# Nanobody edits against an acyl carrier protein

The target was the acyl carrier protein of Mycoplasmopsis pullorum.

Target sequence: MNIKNEVLTKLQKISKKTVHENDQLKELNLDSLDIAELIVDIEQKYNVRVSDDELNQLKLVSDVVDLFEKLVSKK

Starting nanobody, numbered sequentially rather than by an antibody scheme: QVQLVESGGGSVQAGGSLRLSCAASGKDISIFNSGWFRQAPGKEREGVAALSSRSGSTYYADSVKGRFTVSLDNAKNTVYLQMNSLKPEDTALYYCAAWFLGSDNVFDLDSIDYWGQGTQVTVSA

Structure prediction before any mutation:
């Protein structure tokens, strides 16, 4: 399973534009609820849990990809 | 879309108590971090109390520690602020807030995703 493609695909669907790994999450003009649902959907699919500290450090699209790749690989 | 509606504000004498309520609609507020901010006339909005949804931890401004308690009732989708031992310095417009992506500063205004309309608290000497 390719976490990177899944994150990028979900973000592009929500934002309705091309998304790159080095884009800032704040600059994608996403509703915070859309981001929340994306994170929760991935957590449920892979049965992993993102902590508050981990959420607070997410700034770039790549941060989300890297975090979930790490969480899923350690599960 | 999340909507936040505060209630419970009013006037009280110093030493009194008030309980503010923040009814959330649209989605479960428990998905978000939530909390309370306040703004006195001529001053900047400041953090008062916050509740982390994922850890359950609570955070308070030094000026209100021991006097205020933030809590969440999931069944009612409502965040509360219990204010005891009120002081004239607590007089302000109190805002409910919710956010998903935070920062190292739990009271970072730039991180707030949703604001309520505010409810006035006035504490007389």
């Amino acid at each position: 399973m390719n976490i990177k493609n899944e994150v990028l695909t979900k973000l592009q669907k929500i934002s309705k534009k091309t998304v790159h790994e080095n884009d800032q999450l704040k600059e994608l003009n996403l509703d915070s609820l859309d981001i929340a649902e994306l994170i929760v959907d991935i957590e449920q699919k892979y049965n992993v849990r993102v902590s508050d500290d981990e959420l607070n450090q997410l700034k770039l699209v790549s941060d989300v990809v890297d975090l979930f790749e790490k969480l899923v690989s350690k599960k | 879309q999340v909507q936040l509606v505060e209630s419970g504000g009013g006037s009280v004498q110093a030493g009194g108590s008030l309980r503010l309520s923040c009814a959330a609609s649209g989605k479960d507020i428990s998905i978000f971090n939530s909390g309370w901010f306040r703004q006195a006339p001529g001053k900047e909005r400041e953090g008062v109390a916050a509740l982390s949804s994922r850890s359950g931890s609570t955070y308070y401004a030094d000026s209100v520690k021991g006097r205020f308690t933030v809590s969440l009732d999931n069944a009612k989708n409502t965040v509360y602020l219990q204010m005891n031992s009120l002081k004239p310095e607590d007089t302000a417009l109190y805002y409910c807030a919710a956010w998903f992506l935070g920062s190292d500063n739990v009271f970072d205004l730039d991180s707030i995703d949703y604001w309520g309309q505010g409810t006035q608290v006035t504490v007389s000497a």

Nothing was measured experimentally; all structures and binding effects are computational predictions.

## S52→R

Binder S52, in CDR2, hydrogen-bonded to target D52. With S52→R, predicted binding improved greatly over the start, and this design became the current lead. The arginine packed against target D52, and binder R54 gained a backbone hydrogen bond to the same residue. A long, positive side chain probably suited this acidic spot, although no salt bridge was modelled.

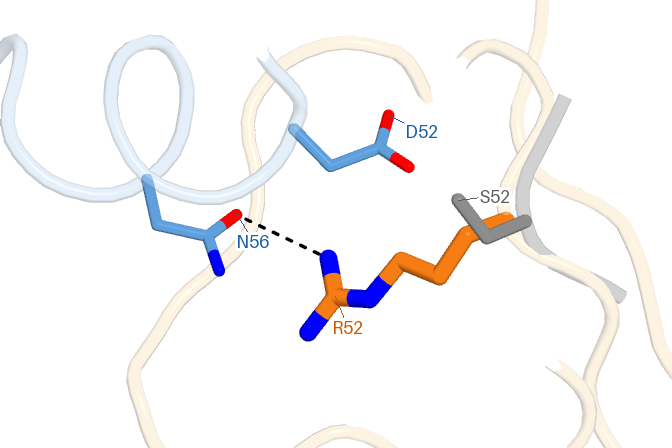
S52→R near target D52 and N56, with the old side chain gray, the new one orange and target residues blue. Dashes in these pictures mark polar contacts in a single prediction; the text goes by what most predictions agree on, which may be fewer bonds.

## G102→D / S103→N / Y114→R

In CDR3, G102 grazed target N56 and K59, S103 made a backbone hydrogen bond with target N56, and Y114 hydrogen-bonded to target D31. The edits left a much weaker predicted binder. R114 formed a salt bridge with target D31, but N103 had no steady contact, and CDR2 lost several contacts with target D52. Those losses may have outweighed the new charge pair.

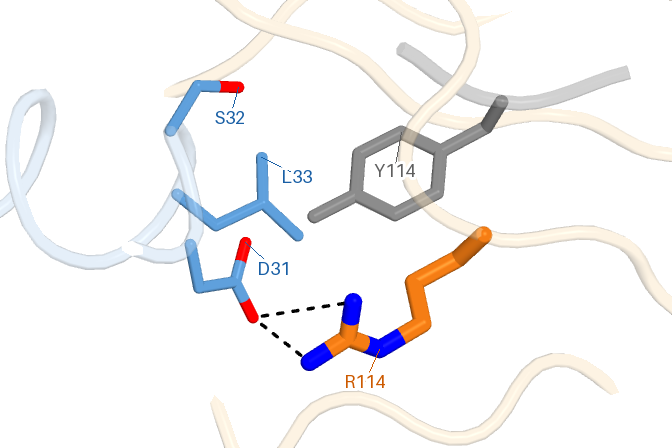
Y114→R beside target D31, S32 and L33.

## D28→T

D28, in CDR1, had no steady contact with the target. For predicted binding, D28→T was neutral and was not kept. The threonine made no lasting contact either, which probably explained the indifference.

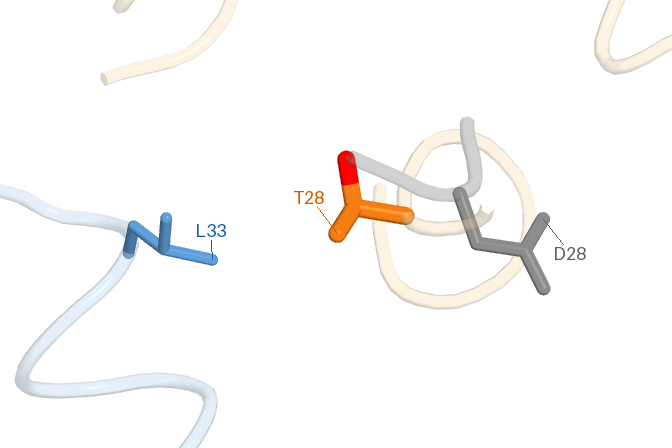
D28→T near target L33.

## R52→G / S57→A / D104→S

Binder R52 packed on target D52, binder S57 had no steady partner, and D104 in CDR3 hydrogen-bonded to target Q57. The modelled result was inferior to the current lead. G52 only brushed target D52, A57 and S104 held no contacts, and CDR3 lost interactions with target N56 and L58. Shortening either of the contacting side chains could have contributed.

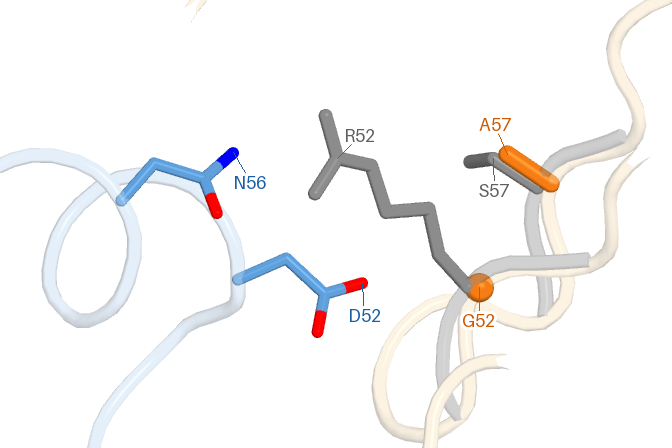
R52→G and S57→A with target D52 and N56.

## D28→T / I31→L / S57→K

Binder D28 and S57 lacked steady contacts, while I31 in CDR1 grazed target A36. Predicted binding improved, and all three edits were carried forward as the current lead.

L31 packed on target A36, T28 and framework V2 on target L33, and binder F32 on target S32. Binder Q1 gained a backbone hydrogen bond to target D31, while K57 found no partner. Better packing along this helix apparently outweighed the losses, including the salt bridge from binder K27 to target E37. D28→T had done nothing alone, so the gain presumably needed at least one of the other edits.

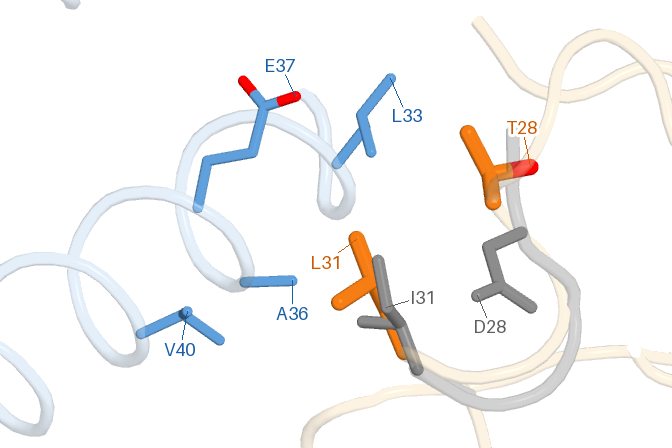
I31→L and D28→T among target L33, A36, E37 and V40.

## L31→W / R52→P / D113→Q

L31 packed on target A36, R52 touched target D52 and now hydrogen-bonded to target N56, and D113 in CDR3 packed on and hydrogen-bonded to target S32. The edits left a far weaker predicted binder, with no reliable placement on the target. Crowding by tryptophan, backbone restriction by proline and loss of the aspartate were all possible causes.

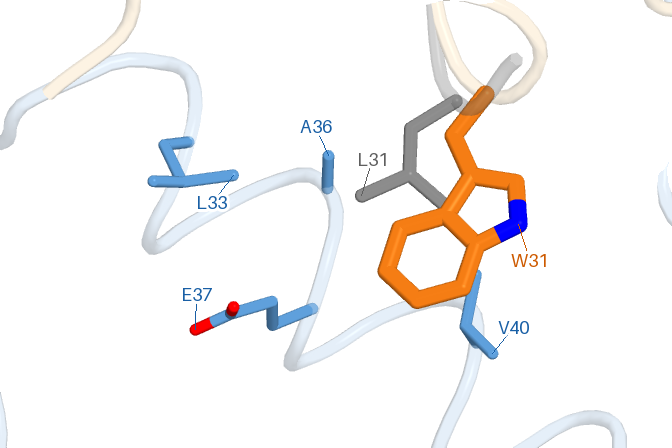
L31→W, laid onto the earlier design's pose, with target L33, A36, E37 and V40.

## T28→S / S103→N / D113→E

T28 packed on target L33, S103 made a backbone hydrogen bond with target N56, and D113 engaged target S32. For predicted binding, the combination was strongly detrimental. E113 kept the aspartate's contacts, but S28 lost its packing and N103 only grazed target N56. Binder L31 and F32 also lost packing, suggesting a loosened CDR1 that the returning K27 salt bridge did not rescue.

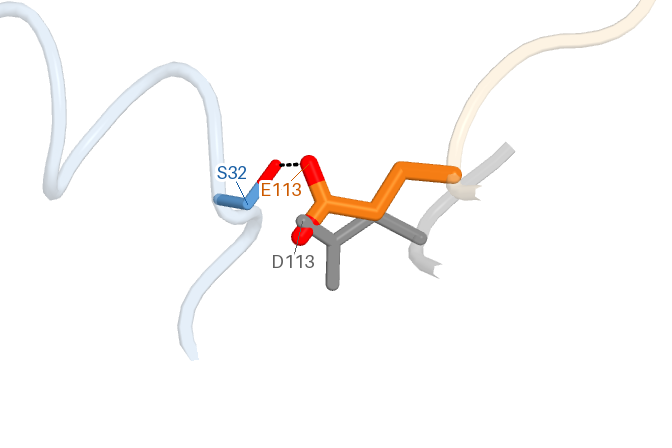
D113→E beside target S32.

## R54→V

R54, in CDR2, formed a salt bridge with target E43, hydrogen-bonded to the backbone of target V50, and packed on target L55 and R49, despite the latter's like charge. R54→V was computed to be far inferior to the current lead. No dependable pose emerged. A short, nonpolar valine could supply neither the reach nor the polar bonds, so this arginine was probably an anchor.

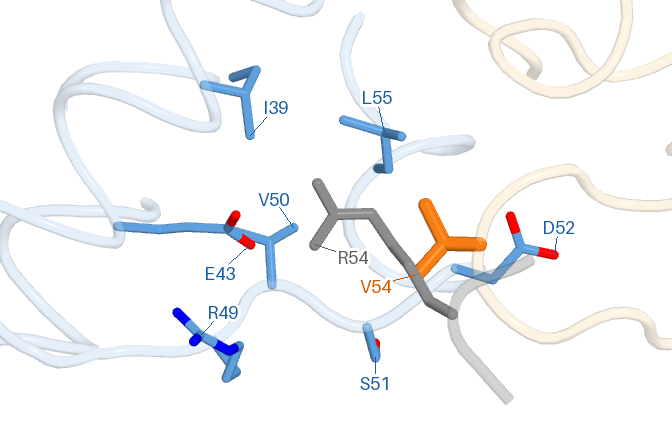
R54→V with target I39, E43, R49, V50, S51, D52 and L55.

## F32→L

Binder F32, in CDR1, packed on target S32 and L33. With F32→L, predicted binding deteriorated. The leucine merely brushed target A36, and binder G102 lost its backbone hydrogen bond to target N56. The broad aromatic ring seemed to fill space that leucine could not.

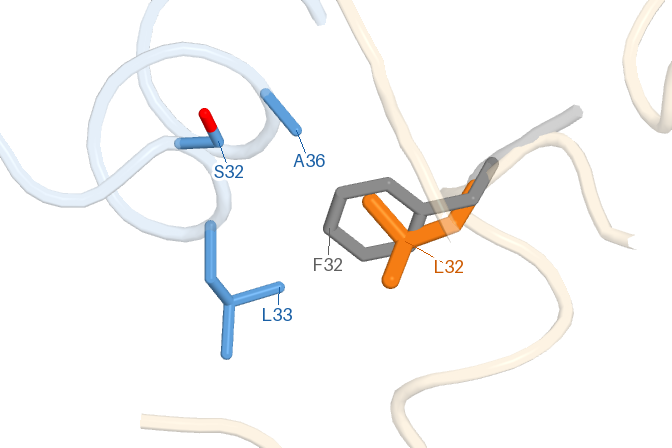
F32→L beside target S32, L33 and A36.

## L31→I / R52→G / G102→I

L31 rested on target A36, R52 contacted target D52 and N56, and G102 made a backbone hydrogen bond with target N56. The edits left a much weaker predicted binder. I31 packed on target V40, and I102 kept the backbone bond while reaching target D52. G52 had no steady contact, however, and binder Q1, V2 and T28 lost theirs. The nanobody appeared to have shifted to a poorer fit.

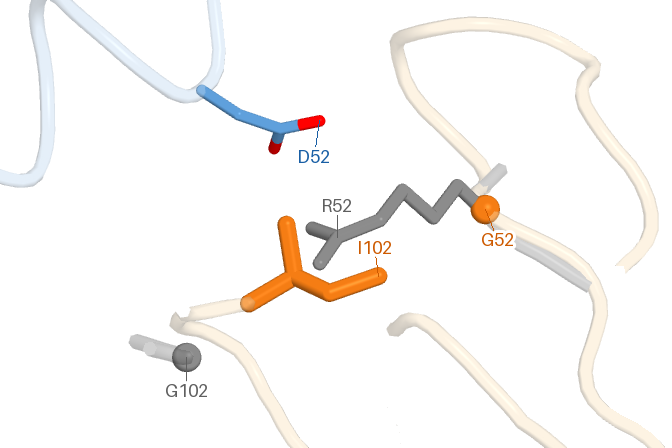
G102→I and R52→G near target D52, with the old binder laid onto the new pose.

## L101→M

L101, in CDR3, packed on target I35 and L58. As far as predicted binding went, L101→M was neutral, and the leucine stayed. Methionine kept both contacts and added target L55. This hydrophobic patch seemed to accept either side chain without rewarding the extra reach.

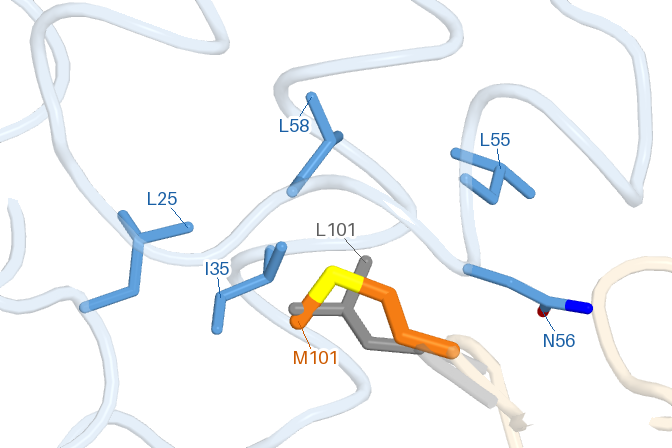
L101→M among target L25, I35, L55, N56 and L58.

## T28→R / N33→D / D104→G

T28 packed on target L33, binder N33 in CDR1 grazed target D52, and D104 hydrogen-bonded to target Q57. In predicted binding, this design fell far below the current lead. Its pose was too uncertain to read contacts from. Placing an aspartate near target D52 may have caused repulsion, but the other edits also replaced contacting side chains.

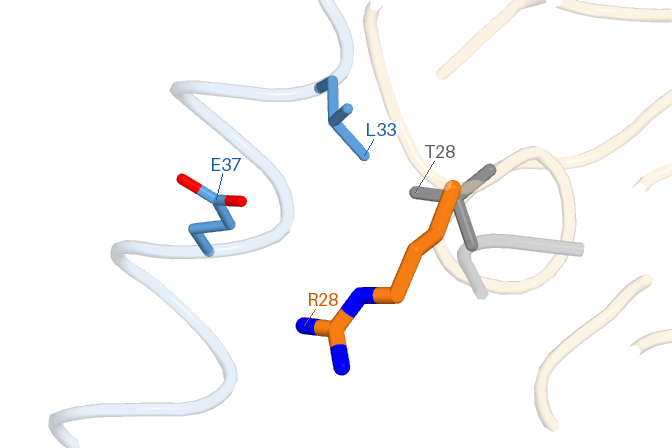
T28→R near target L33 and E37.

## R52→I / R54→Q / G102→Y

R52 engaged target D52 and N56, R54 bridged to target E43, and G102 bonded to target N56. Predicted binding deteriorated sharply, and the nanobody could not be placed with confidence. Removing both arginines from an acidic surface was a plausible cause, though the bulky tyrosine could also have interfered.

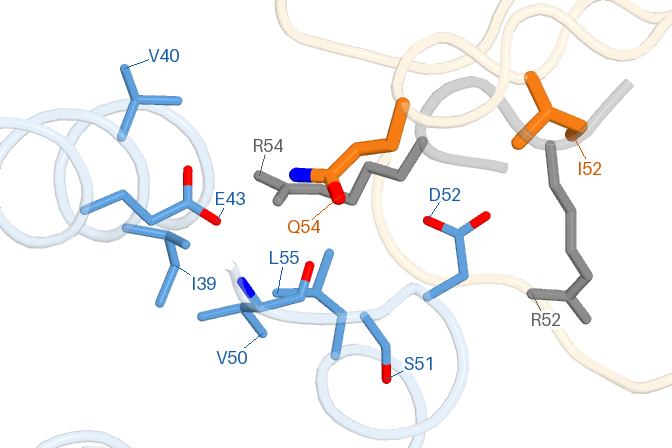
R54→Q and R52→I with target I39, V40, E43, V50, S51, D52 and L55.

## F32→V

The ring of binder F32 lay against target S32 and L33. F32→V left a far weaker predicted binder. Valine still touched target L33, but binder T28 and L31 lost their packing, and L101 traded target I35 for L25. Together with the milder loss for leucine, this suggested that bulk here helped seat the surrounding residues.

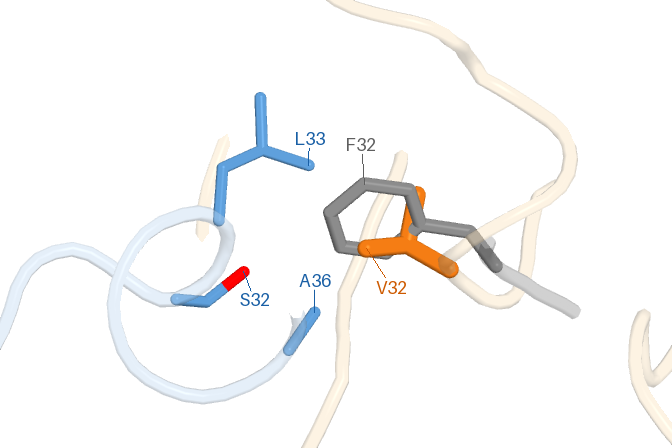
F32→V beside target S32, L33 and A36.

## T28→W / F32→K / L101→V

T28 and F32 both packed on target L33, and L101 on target I35 and L58. The edits were highly detrimental to predicted binding and gave no trustworthy pose. Losing the phenylalanine fitted the earlier results, although an oversized residue at binder position 28 or a shorter one at 101 may have added to the cost.

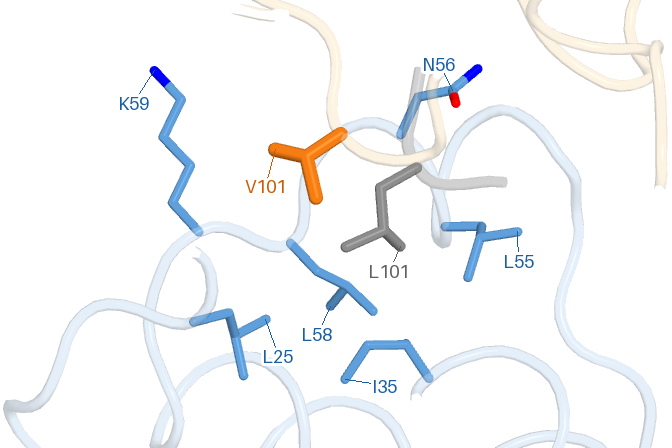
L101→V among target L25, I35, L55, N56, L58 and K59.

## R52→G

R52 packed on target D52 and hydrogen-bonded to target N56. By prediction, R52→G was inferior to the current lead. Glycine scarcely reached target D52, and binder V2 and T28 lost contact with target L33. This lone edit suggested that the arginine helped position the whole nanobody, and that its removal had contributed to the earlier losses.

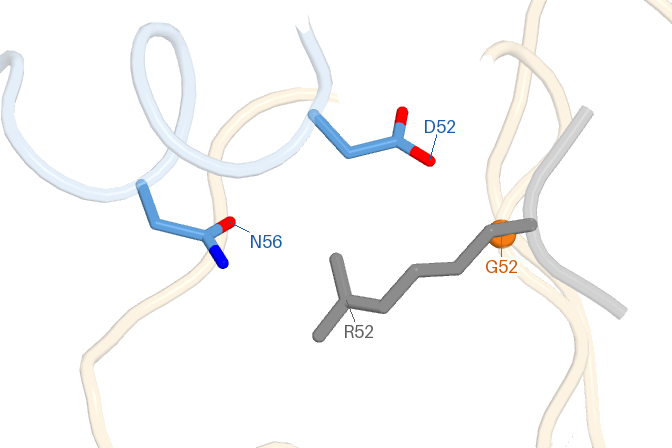
R52→G near target D52 and N56.

## The overall best design

The best design carried D28→T / I31→L / S52→R / S57→K. It had a confidently modelled interface and was predicted to bind far better than the start.

Final sequence: QVQLVESGGGSVQAGGSLRLSCAASGKTISLFNSGWFRQAPGKEREGVAALRSRSGKTYYADSVKGRFTVSLDNAKNTVYLQMNSLKPEDTALYYCAAWFLGSDNVFDLDSIDYWGQGTQVTVSA

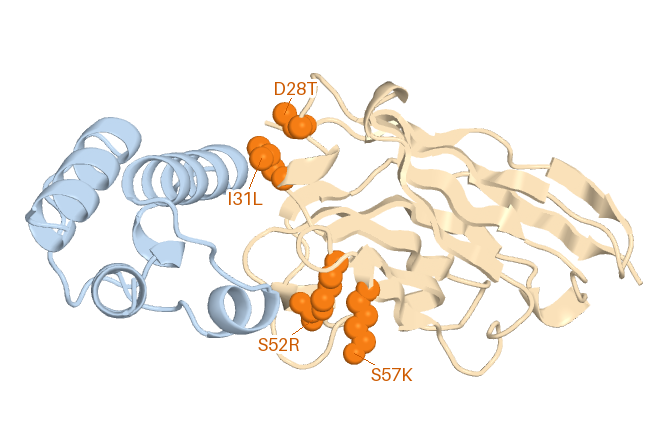
The whole final complex, with the target pale blue, the binder pale orange and side chains that differ from the start as orange spheres.

## What this target wants from a binder

The predictions favored two arginines in CDR2: R54 against target E43 and the V50 backbone, and R52 against target D52 and N56. In CDR1 they favored a large aromatic F32 on target S32 and L33, accompanied by T28 and L31 packing on target L33 and A36.

In CDR3, F100, which was never edited, covered target I35, A36, I39 and L55, and position 101 accepted leucine or methionine. Around this hydrophobic core, binder G102, S103 and D104 hydrogen-bonded to target N56 and Q57, while D113 and Y114 held target D31 to L33. These polar positions were edited only in combinations, so their individual needs remained uncertain.

The predictions argued against replacing either arginine with a small residue or shrinking F32. They also gave little reason to pursue an extra salt bridge at the expense of packing and hydrogen bonds elsewhere.